# Nanobody substitutions against translation initiation factor 5A

Target, translation initiation factor 5A: MTDEGETKKVACSSLKIGSYIVMDGAACKVVDIQVSRPGKHGHAKARITAVGLLDDKKRVEVMPGHDMVDTPIIGKKTAQVLSITGDVANVMDVDTYETFELPIPGELQGQVVEGAQVLYWQVLTERVMKQLK

Starting nanobody, numbered sequentially along the chain: QVQLVETGGGLVQPGGSLRLSCTASGFYFFVYGMNWVRQAPGKGLEWLSGIRDLGDTTYYADSVKGRFTISRDNAKNTLYLQMNSLQPDDTAVYFCARSRYPNFGGDLAYWGQGTQVTVSS

Backbone model:
């Protein structure tokens, strides 16, 4: 049951630029990793910089390299556009029939029309329109 | 602070080509979707093209599809628009714009000052 807006733990040492991580309850994308090892006897520490996927907020955490961190499980889903008001689509998930609103990203402005199918991501408790299907 | 600076506009004859550049600073360019938008005299904003953070996926308005090509160079923090087969109705101020959130999320939150493109015989 890995796709219900849940997280999973990975080793801090497995993170790369572009990885996803949860910081302060927010899904973020790693933009920088600086690893230090004070002397041959010190444990590695990682300074991880990430930017929030849904709030654009930069976050920095320093942790031991062998610590486990939470990563978001990204649900990749399809919805049908029922109606459009301004820059917001009212959609229905094609599998669950749940209806909700999705902001239309600038990259898709004017491309999303009533009746179209769109791919969206479920990330933690948030939903993000990705592309036309 | 986010800065976007467009260059490469100018005067060109119908059928000609121009390449616009947009230099980004003040943010991690490589995690954001980028867009080109134009505003013709006396008209509203017209979205033209978008490109995902890694440059692997591009989108175009029907009005420019086949004539314009969006690209990016993440190592240089630069967005490009190659414009071919230009016509007088392509005359406009051209803006680059960044999506509000990483990975192409949200509205277009940050804009450059724009560069003028004039297509005239």
């Amino acid at each position: 049951m890995t796709d219900e807006g849940e997280t999973k733990k990975v080793a801090c040492s497995s993170l790369k630029i572009g990885s996803y991580i949860v910081m302060d309850g927010a899904a973020c994308k790693v933009v920088d990793i600086q690893v230090s090892r004070p002397g041959k006897h010190g444990h590695a520490k990682a300074r991880i910089t990430a930017v929030g996927l849904l709030d654009d907020k930069k976050r920095v955490e320093v942790m031991p390299g062998h610590d486990m961190v939470d990563t978001p499980i990204i649900g990749k889903k399809t919805a049908q556009v029922l109606s459009i008001t301004g820059d917001v689509a009212n959609v229905m998930d094609v599998d669950t029939y749940e209806t909700f609103e999705l902001p239309i990203p600038g990259e898709l402005q004017g491309q999303v029309v009533e009746g179209a199918q769109v791919l969206y991501w479920q990330v933690l408790t948030e939903r993000v329109m990705k592309q036309l299907k | 602070q986010v800065q976007l600076v467009e260059t490469g506009g100018g005067l060109v004859q119908p059928g000609g080509s121009l390449r616009l550049s947009c230099t980004a600073s003040g943010f991690y360019f490589f995690v954001y979707g980028m867009n080109w938008v134009r505003q013709a005299p006396g008209k509203g904003l017209e979205w033209l093209s978008g490109i995902r953070d890694l440059g692997d996926t591009t989108y175009y308005a029907d009005s420019v599809k086949g004539r314009f090509t969006i690209s990016r160079d993440n190592a240089k923090n630069t967005l490009y628009l190659q414009m071919n087969s230009l016509q007088p109705d392509d005359t406009a101020v051209y803006f680059c714009a960044r999506s509000r959130y990483p990975n192409f999320g949200g509205d277009l939150a940050y804009w450059g000052q724009g560069t003028q493109v004039t297509v005239s015989s």

All structures and binding outcomes here are computational predictions, and none has been measured.

1. Nanobody Phe30 to Trp and Tyr32 to Ile alter CDR1, where Phe30 rests on target Ile17 and Val31 and Tyr32 hydrogen-bonds to target Asp56. The variant is predicted to bind far worse than the starting design, which remains the template. No reliable complex emerges; losing the tyrosine's hydrogen bond may contribute.

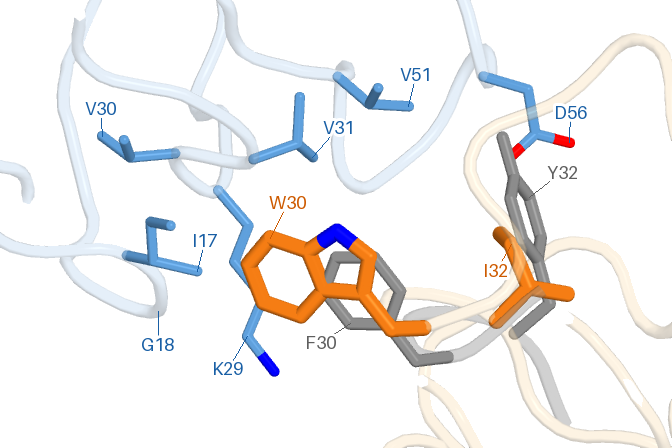
Phe30 to Trp and Tyr32 to Ile near target Ile17, Val31 and Asp56, with old side chains gray, new ones orange and target residues blue. The close-ups each come from a single predicted structure, whose polar contacts are dashed; the discussion ignores those that don't recur across predictions.

2. Tyr28 to His, Tyr32 to Arg, Ile51 to Val and Ser99 to Arg come together. The tyrosines contact target Val31 and Asp56, respectively; Ile51 grazes target Glu107, and Ser99 hydrogen-bonds to it. The set is predicted to be severely damaging. Its placement is uncertain, although both arginines replace neighbors of acidic target residues.

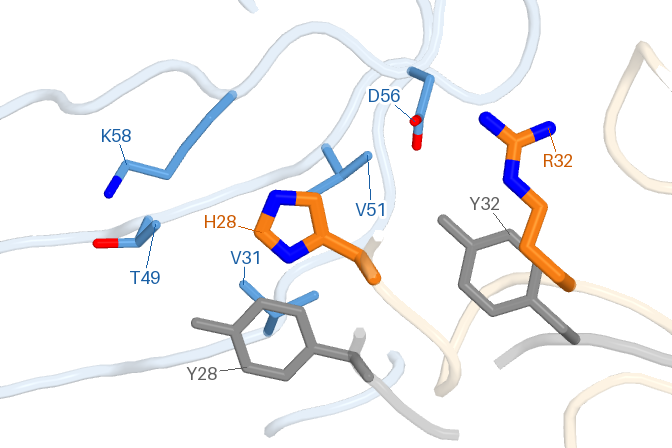
Tyr28 to His and Tyr32 to Arg near target Val31 and Asp56.

3. Gly106 to Ser changes a CDR3 residue that shares a backbone hydrogen bond with the target's own Gly106. Predicted binding is worse, with no dependable structure. In this version of the loop, glycine's flexibility may help the backbones meet.

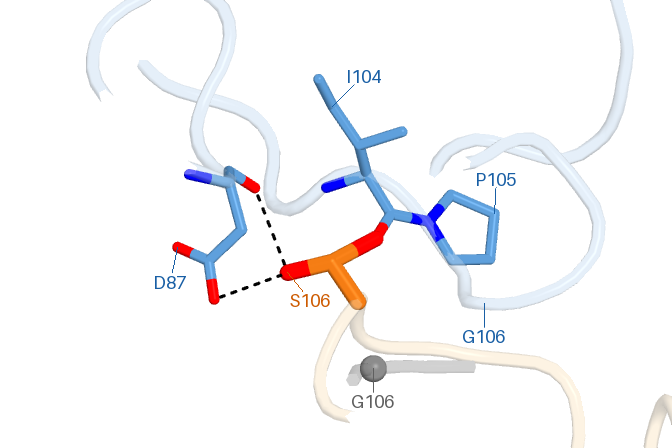
Gly106 to Ser near target Pro105 and Gly106.

4. Tyr32 to Asp accompanies Ser99 to Gly, Tyr101 to Phe and Phe104 to Ser in CDR3. The original residues touch, in order, target Asp56, Glu107, the Leu53–Asp56 stretch and Lys130. This variant is expected to bind much worse. It cannot be placed reliably, but repulsion between Asp32 and target Asp56 is one plausible cause.

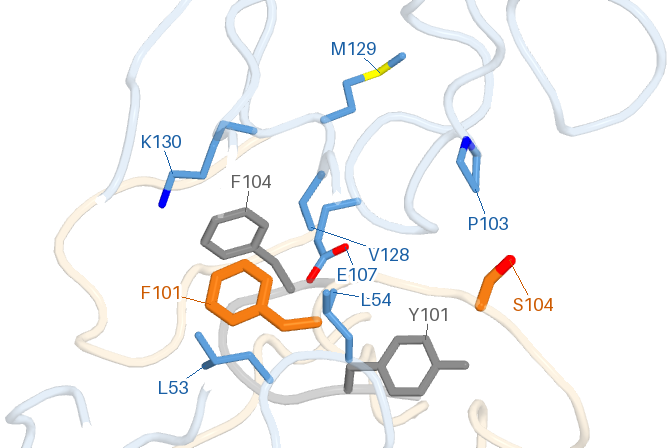
Tyr101 to Phe and Phe104 to Ser, overlaid on the template pose near target Leu53, Leu54 and Lys130.

5. Tyr59 to Arg replaces a CDR2 ring lying against target Glu107 and Leu108, while Arg100 to Asn changes a residue that only brushes target Asp56. The pair is predicted to be strongly damaging. The geometry is unresolved, though lost aromatic packing could matter.

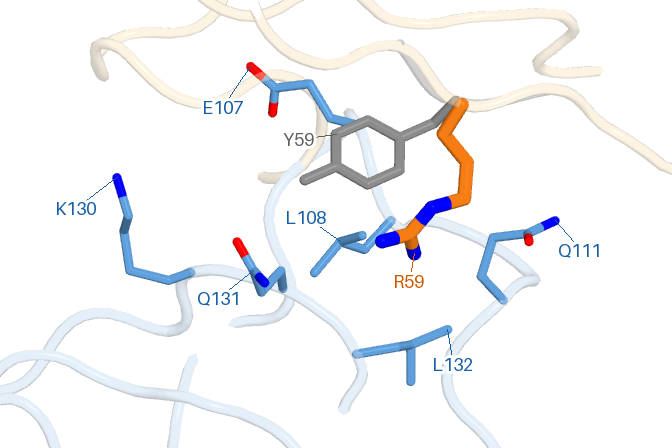
Tyr59 to Arg, overlaid on the template pose near target Glu107 and Leu108.

6. Val31 to Ile is paired with Tyr101 to Asn. The valine touches target Lys29 and Val31, and the tyrosine covers target Leu53 through Asp56. Predicted to bind better, this variant becomes the template. Ile31 additionally reaches target Val51, and Asn101 hydrogen-bonds to the backbone of target Leu54. Fuller hydrophobic packing, the new bond or both may explain the gain.

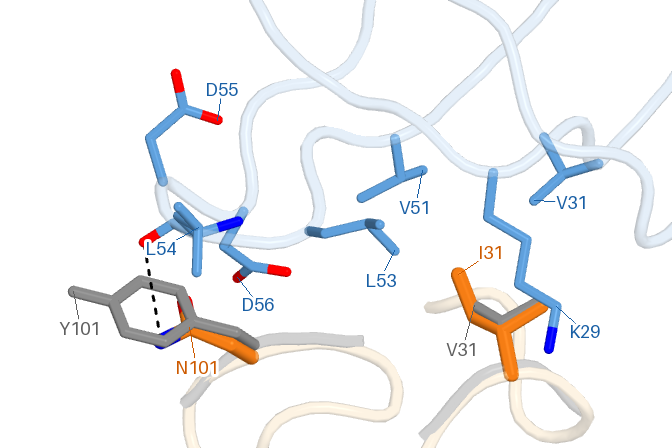
Val31 to Ile and Tyr101 to Asn near target Val31, Val51 and Leu54.

7. Ile31 to Gln and Ser99 to Arg replace residues that contact target Lys29, Val31 and Val51 and, in the starting design, Glu107, respectively. Much worse binding is predicted. No credible complex results; a polar amide may suit the valines poorly, and arginine may be too large for the serine's site.

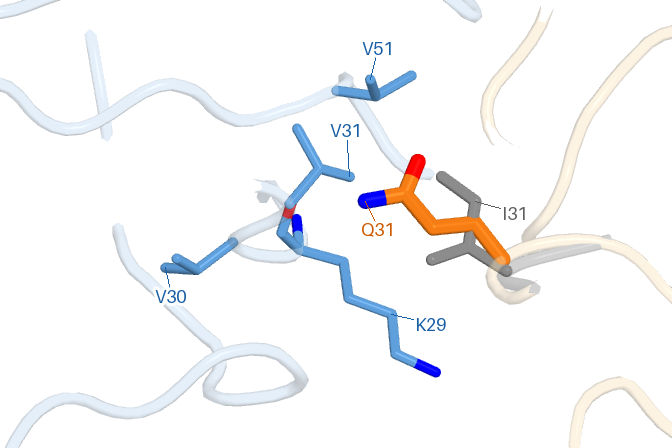
Ile31 to Gln, overlaid on the template pose near target Val31 and Val51.

8. Tyr28 to Val, Phe30 to Tyr and Ile31 to Leu reshape the cluster covering target Ile17, Val31 and Val51, while Asn103 to Gln lengthens a hydrogen-bond partner of target Lys29. Together they are predicted to be highly damaging. The binding mode is unclear, but the result suggests that shape matters even where chemistry stays similar.

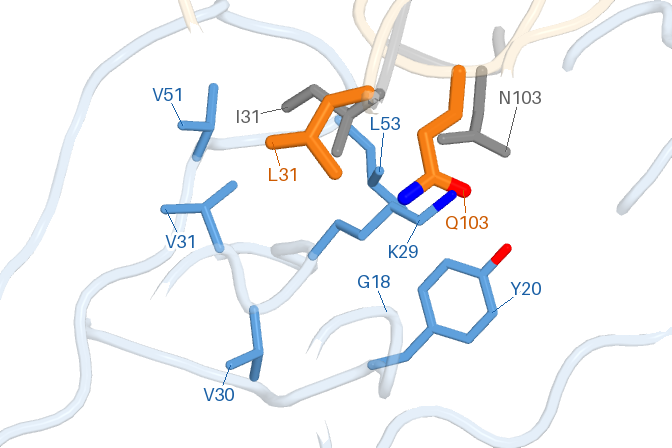
Asn103 to Gln and Ile31 to Leu, overlaid on the template pose near target Lys29 and Val51.

9. Phe104 to Ser removes a ring that, in the current template, sits against target Leu53, Leu54, Val128 and Lys130. The substitution is predicted to be tolerated, without gain, and is not kept. Ser104 touches target Pro105 and hydrogen-bonds to target Glu107. Meanwhile Asn103 gains packing against target Leu53 and Val128 and a backbone bond to that leucine, which may compensate for the ring.

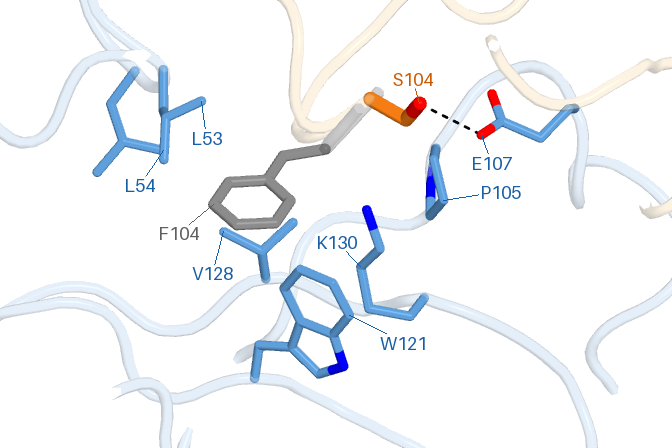
Phe104 to Ser near target Leu53, Pro105, Glu107 and Val128.

10. Tyr32 to Leu and Phe104 to Trp change the partner of target Asp56 and the ring beside target Leu53 and Val128. The variant is predicted to bind far worse. It has no trustworthy pose, and leucine's inability to hydrogen-bond to the carboxylate is a possible cause.

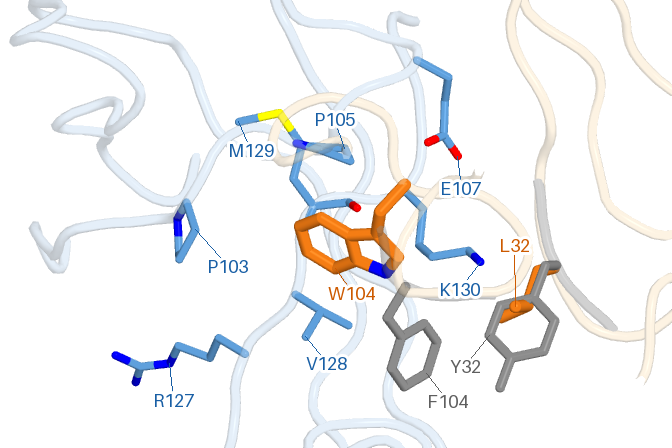
Phe104 to Trp and Tyr32 to Leu, overlaid on the template pose, with target Val128 and Lys130.

11. Phe30 to His, Ile31 to Glu, Tyr59 to Ser and Tyr110 to Arg are combined. The first two cover the patch around target Val31, Tyr59 meets target Leu108, and Tyr110 skims target Asp56. Heavy damage to binding is predicted. The arrangement is uncertain, but stripping several hydrophobic contacts at once is probably costly.

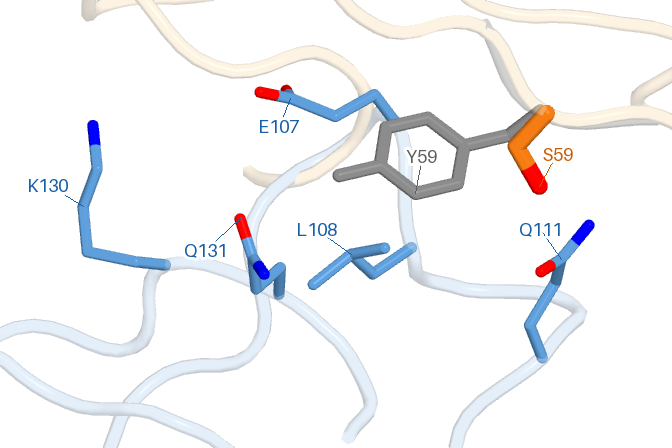
Tyr59 to Ser, overlaid on the template pose near target Glu107 and Leu108.

12. Phe104 to Pro replaces the ring contacting target Leu53, Leu54, Val128 and Lys130. Modelled binding is much worse, and no convincing complex forms. Since serine is tolerated here, proline's constrained backbone is a likelier cause than the missing ring.

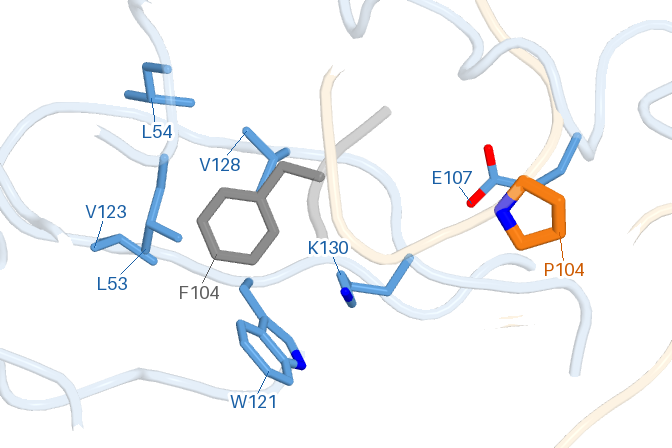
Phe104 to Pro, overlaid on the template pose near target Leu53, Leu54 and Val128.

13. Phe104 to Trp, now alone, enlarges the ring on that same target patch. Predicted binding is about unchanged, and the template stands. Trp104 lies against target Leu53, Val123 and Val128, apparently trading comparable contacts. This points to Tyr32 to Leu as the main liability in variant 10.

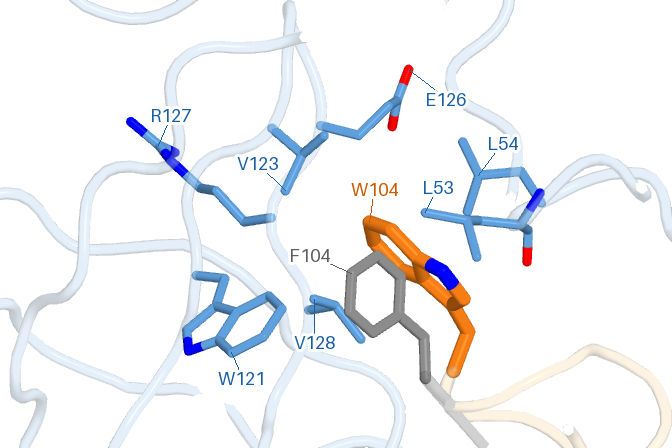
Phe104 to Trp near target Leu53, Val123 and Val128.

14. Nanobody Gly33 to Thr and Leu54 to Ser, at positions without steady target contact, join Phe104 to Ser and Gly106 to Ser. Phe104 covers the patch around target Leu53, and Gly106 bonds to the backbone of target Gly106. The combination is predicted to be advantageous, and all four enter the template. Ser106 hydrogen-bonds to the backbones of target Gly106 and Glu107 and to the glutamate's side chain. Thr33, Ser54 and Ser104 make no lasting contact, but Asn103 gains packing and a backbone bond with target Leu53, and Asn101 reaches target Asp56. Because Ser106 alone is unfavorable in variant 3, its value probably depends on the surrounding sequence; no single substitution can be credited.

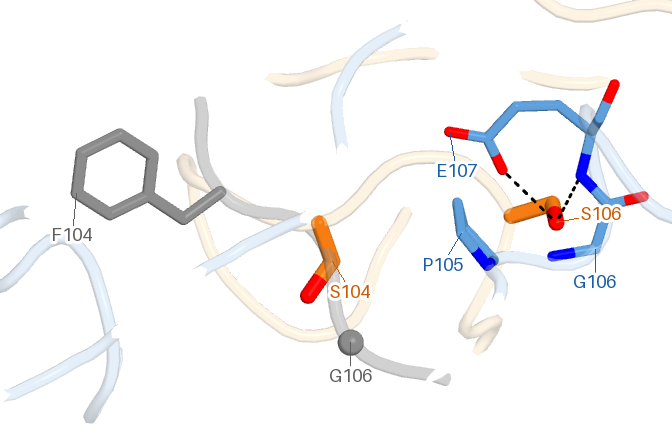
Gly106 to Ser and Phe104 to Ser near target Pro105, Gly106 and Glu107, with the previous template overlaid on the new pose.

15. Tyr59 to Arg, by itself, exchanges the ring resting on target Glu107 for a positive charge. The variant is predicted to bind worse. Arg59 finds no stable partner, and Ser106 loses its bond to the backbone of target Glu107. The ring may therefore steady this target loop in a way that flexible arginine cannot.

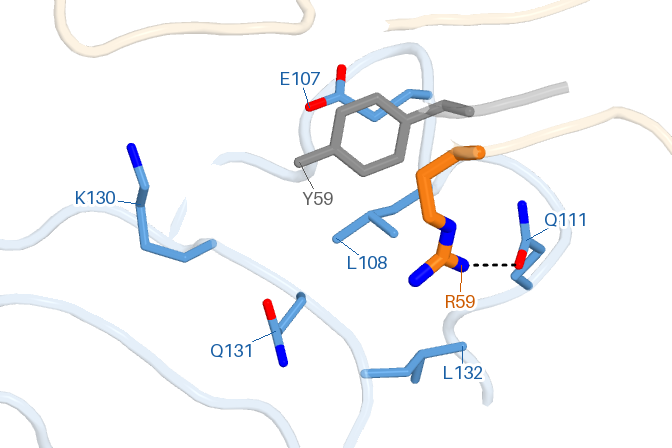
Tyr59 to Arg near target Glu107, Leu108 and Lys130.

16. Asn103 to Ile changes a CDR3 residue that touches target Leu53 and Leu54 and hydrogen-bonds to target Leu53 and Lys130. Better binding is predicted, making this the template. Ile103 gives up the side-chain bond to target Lys130, keeps both bonds made by its backbone and adds packing against target Val128. Nanobody Arg52 also gains a hydrogen bond to target Gln131. A branched hydrocarbon probably suits this nonpolar patch better than an amide.

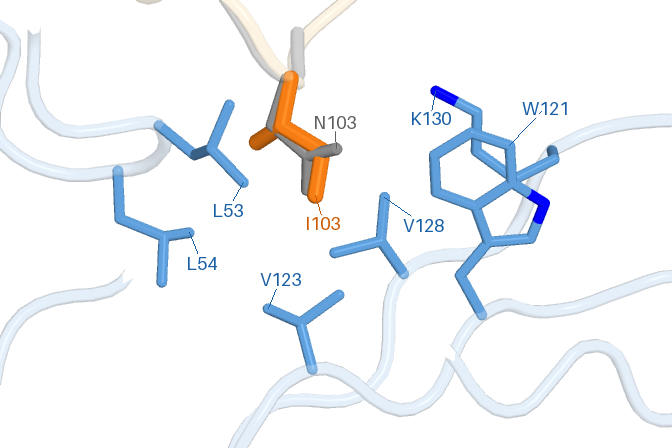
Asn103 to Ile near target Leu53, Leu54, Val128 and Lys130.

17. Phe30 to Ser and Tyr32 to His come with Gly105 to Lys and Tyr110 to Asn. Phe30 covers target Ile17 and Val31, Tyr32 bonds to target Asp56, and the other two lightly touch target Glu107 and Asp56, respectively. The set is predicted to be very damaging. Without a reliable structure, the altered CDR1 contacts are only likely suspects.

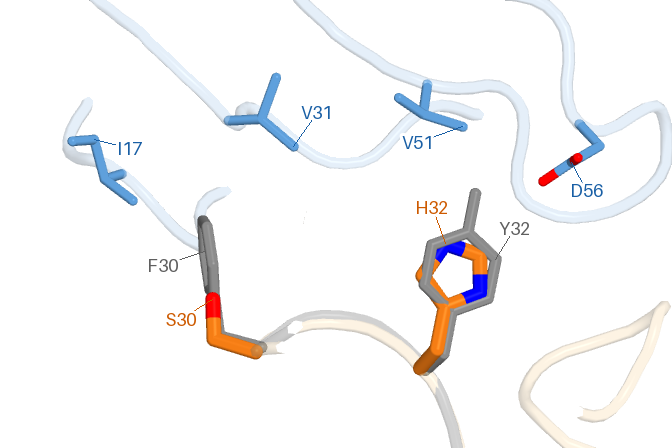
Phe30 to Ser and Tyr32 to His, overlaid on the template pose near target Ile17, Val31 and Asp56.

18. Tyr32 to Asn shortens the residue that both presses against and hydrogen-bonds to target Asp56. This substitution alone is predicted to make binding far worse, leaving no well-defined complex. Asparagine can donate hydrogen bonds but presumably lacks tyrosine's reach and packing surface.

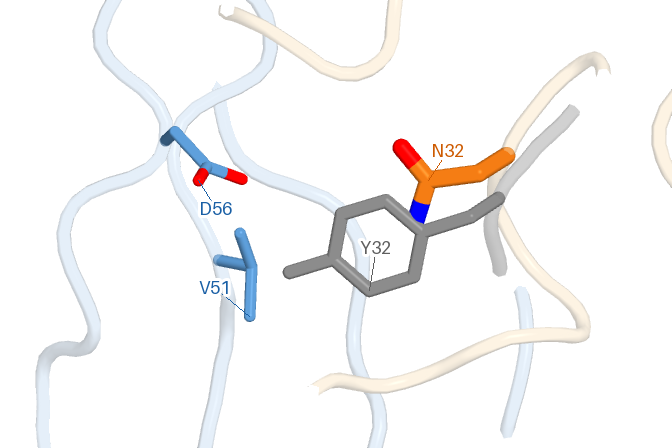
Tyr32 to Asn near target Val51 and Asp56.

The best design is variant 16, predicted to bind far better than the start. It carries Val31 to Ile, Gly33 to Thr, Leu54 to Ser, Tyr101 to Asn, Asn103 to Ile, Phe104 to Ser and Gly106 to Ser.

Final sequence: QVQLVETGGGLVQPGGSLRLSCTASGFYFFIYTMNWVRQAPGKGLEWLSGIRDSGDTTYYADSVKGRFTISRDNAKNTLYLQMNSLQPDDTAVYFCARSRNPISGSDLAYWGQGTQVTVSS

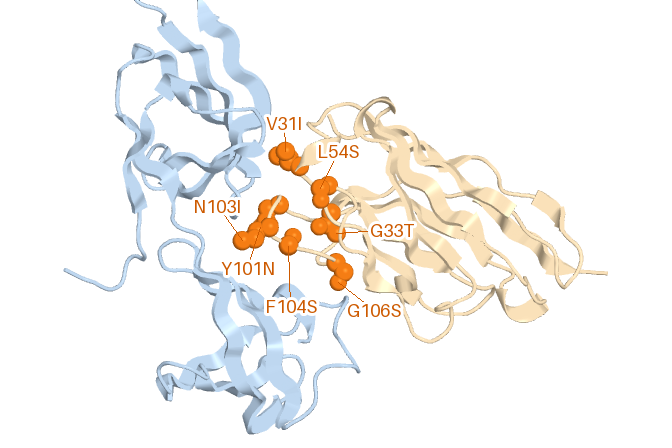
The final complex, with the target pale blue, the nanobody pale orange and substituted side chains as orange spheres.

The predictions favor hydrophobic cover for two target patches. Nanobody Tyr28, Phe30 and Ile31 lie over target Ile17, Val31 and Val51, while nanobody Ile103, beside Pro102, meets target Leu53, Leu54 and Val128. Polar contacts surround them: Tyr32 and Arg98 engage target Asp56, Asp53 forms a salt bridge with target Lys29, and the small polar side chains of Asn101 and Ser106 bond to the target backbone. Ser106 is favored only with its accompanying substitutions, and the target's Glu107 loop prefers tyrosine to arginine at nanobody position 59. Position 104 accepts serine or an aromatic ring. The predictions argue against proline there, against replacing Tyr32, and, less directly, against making the CDR1 cluster polar or adding arginine merely because an acidic target residue is near.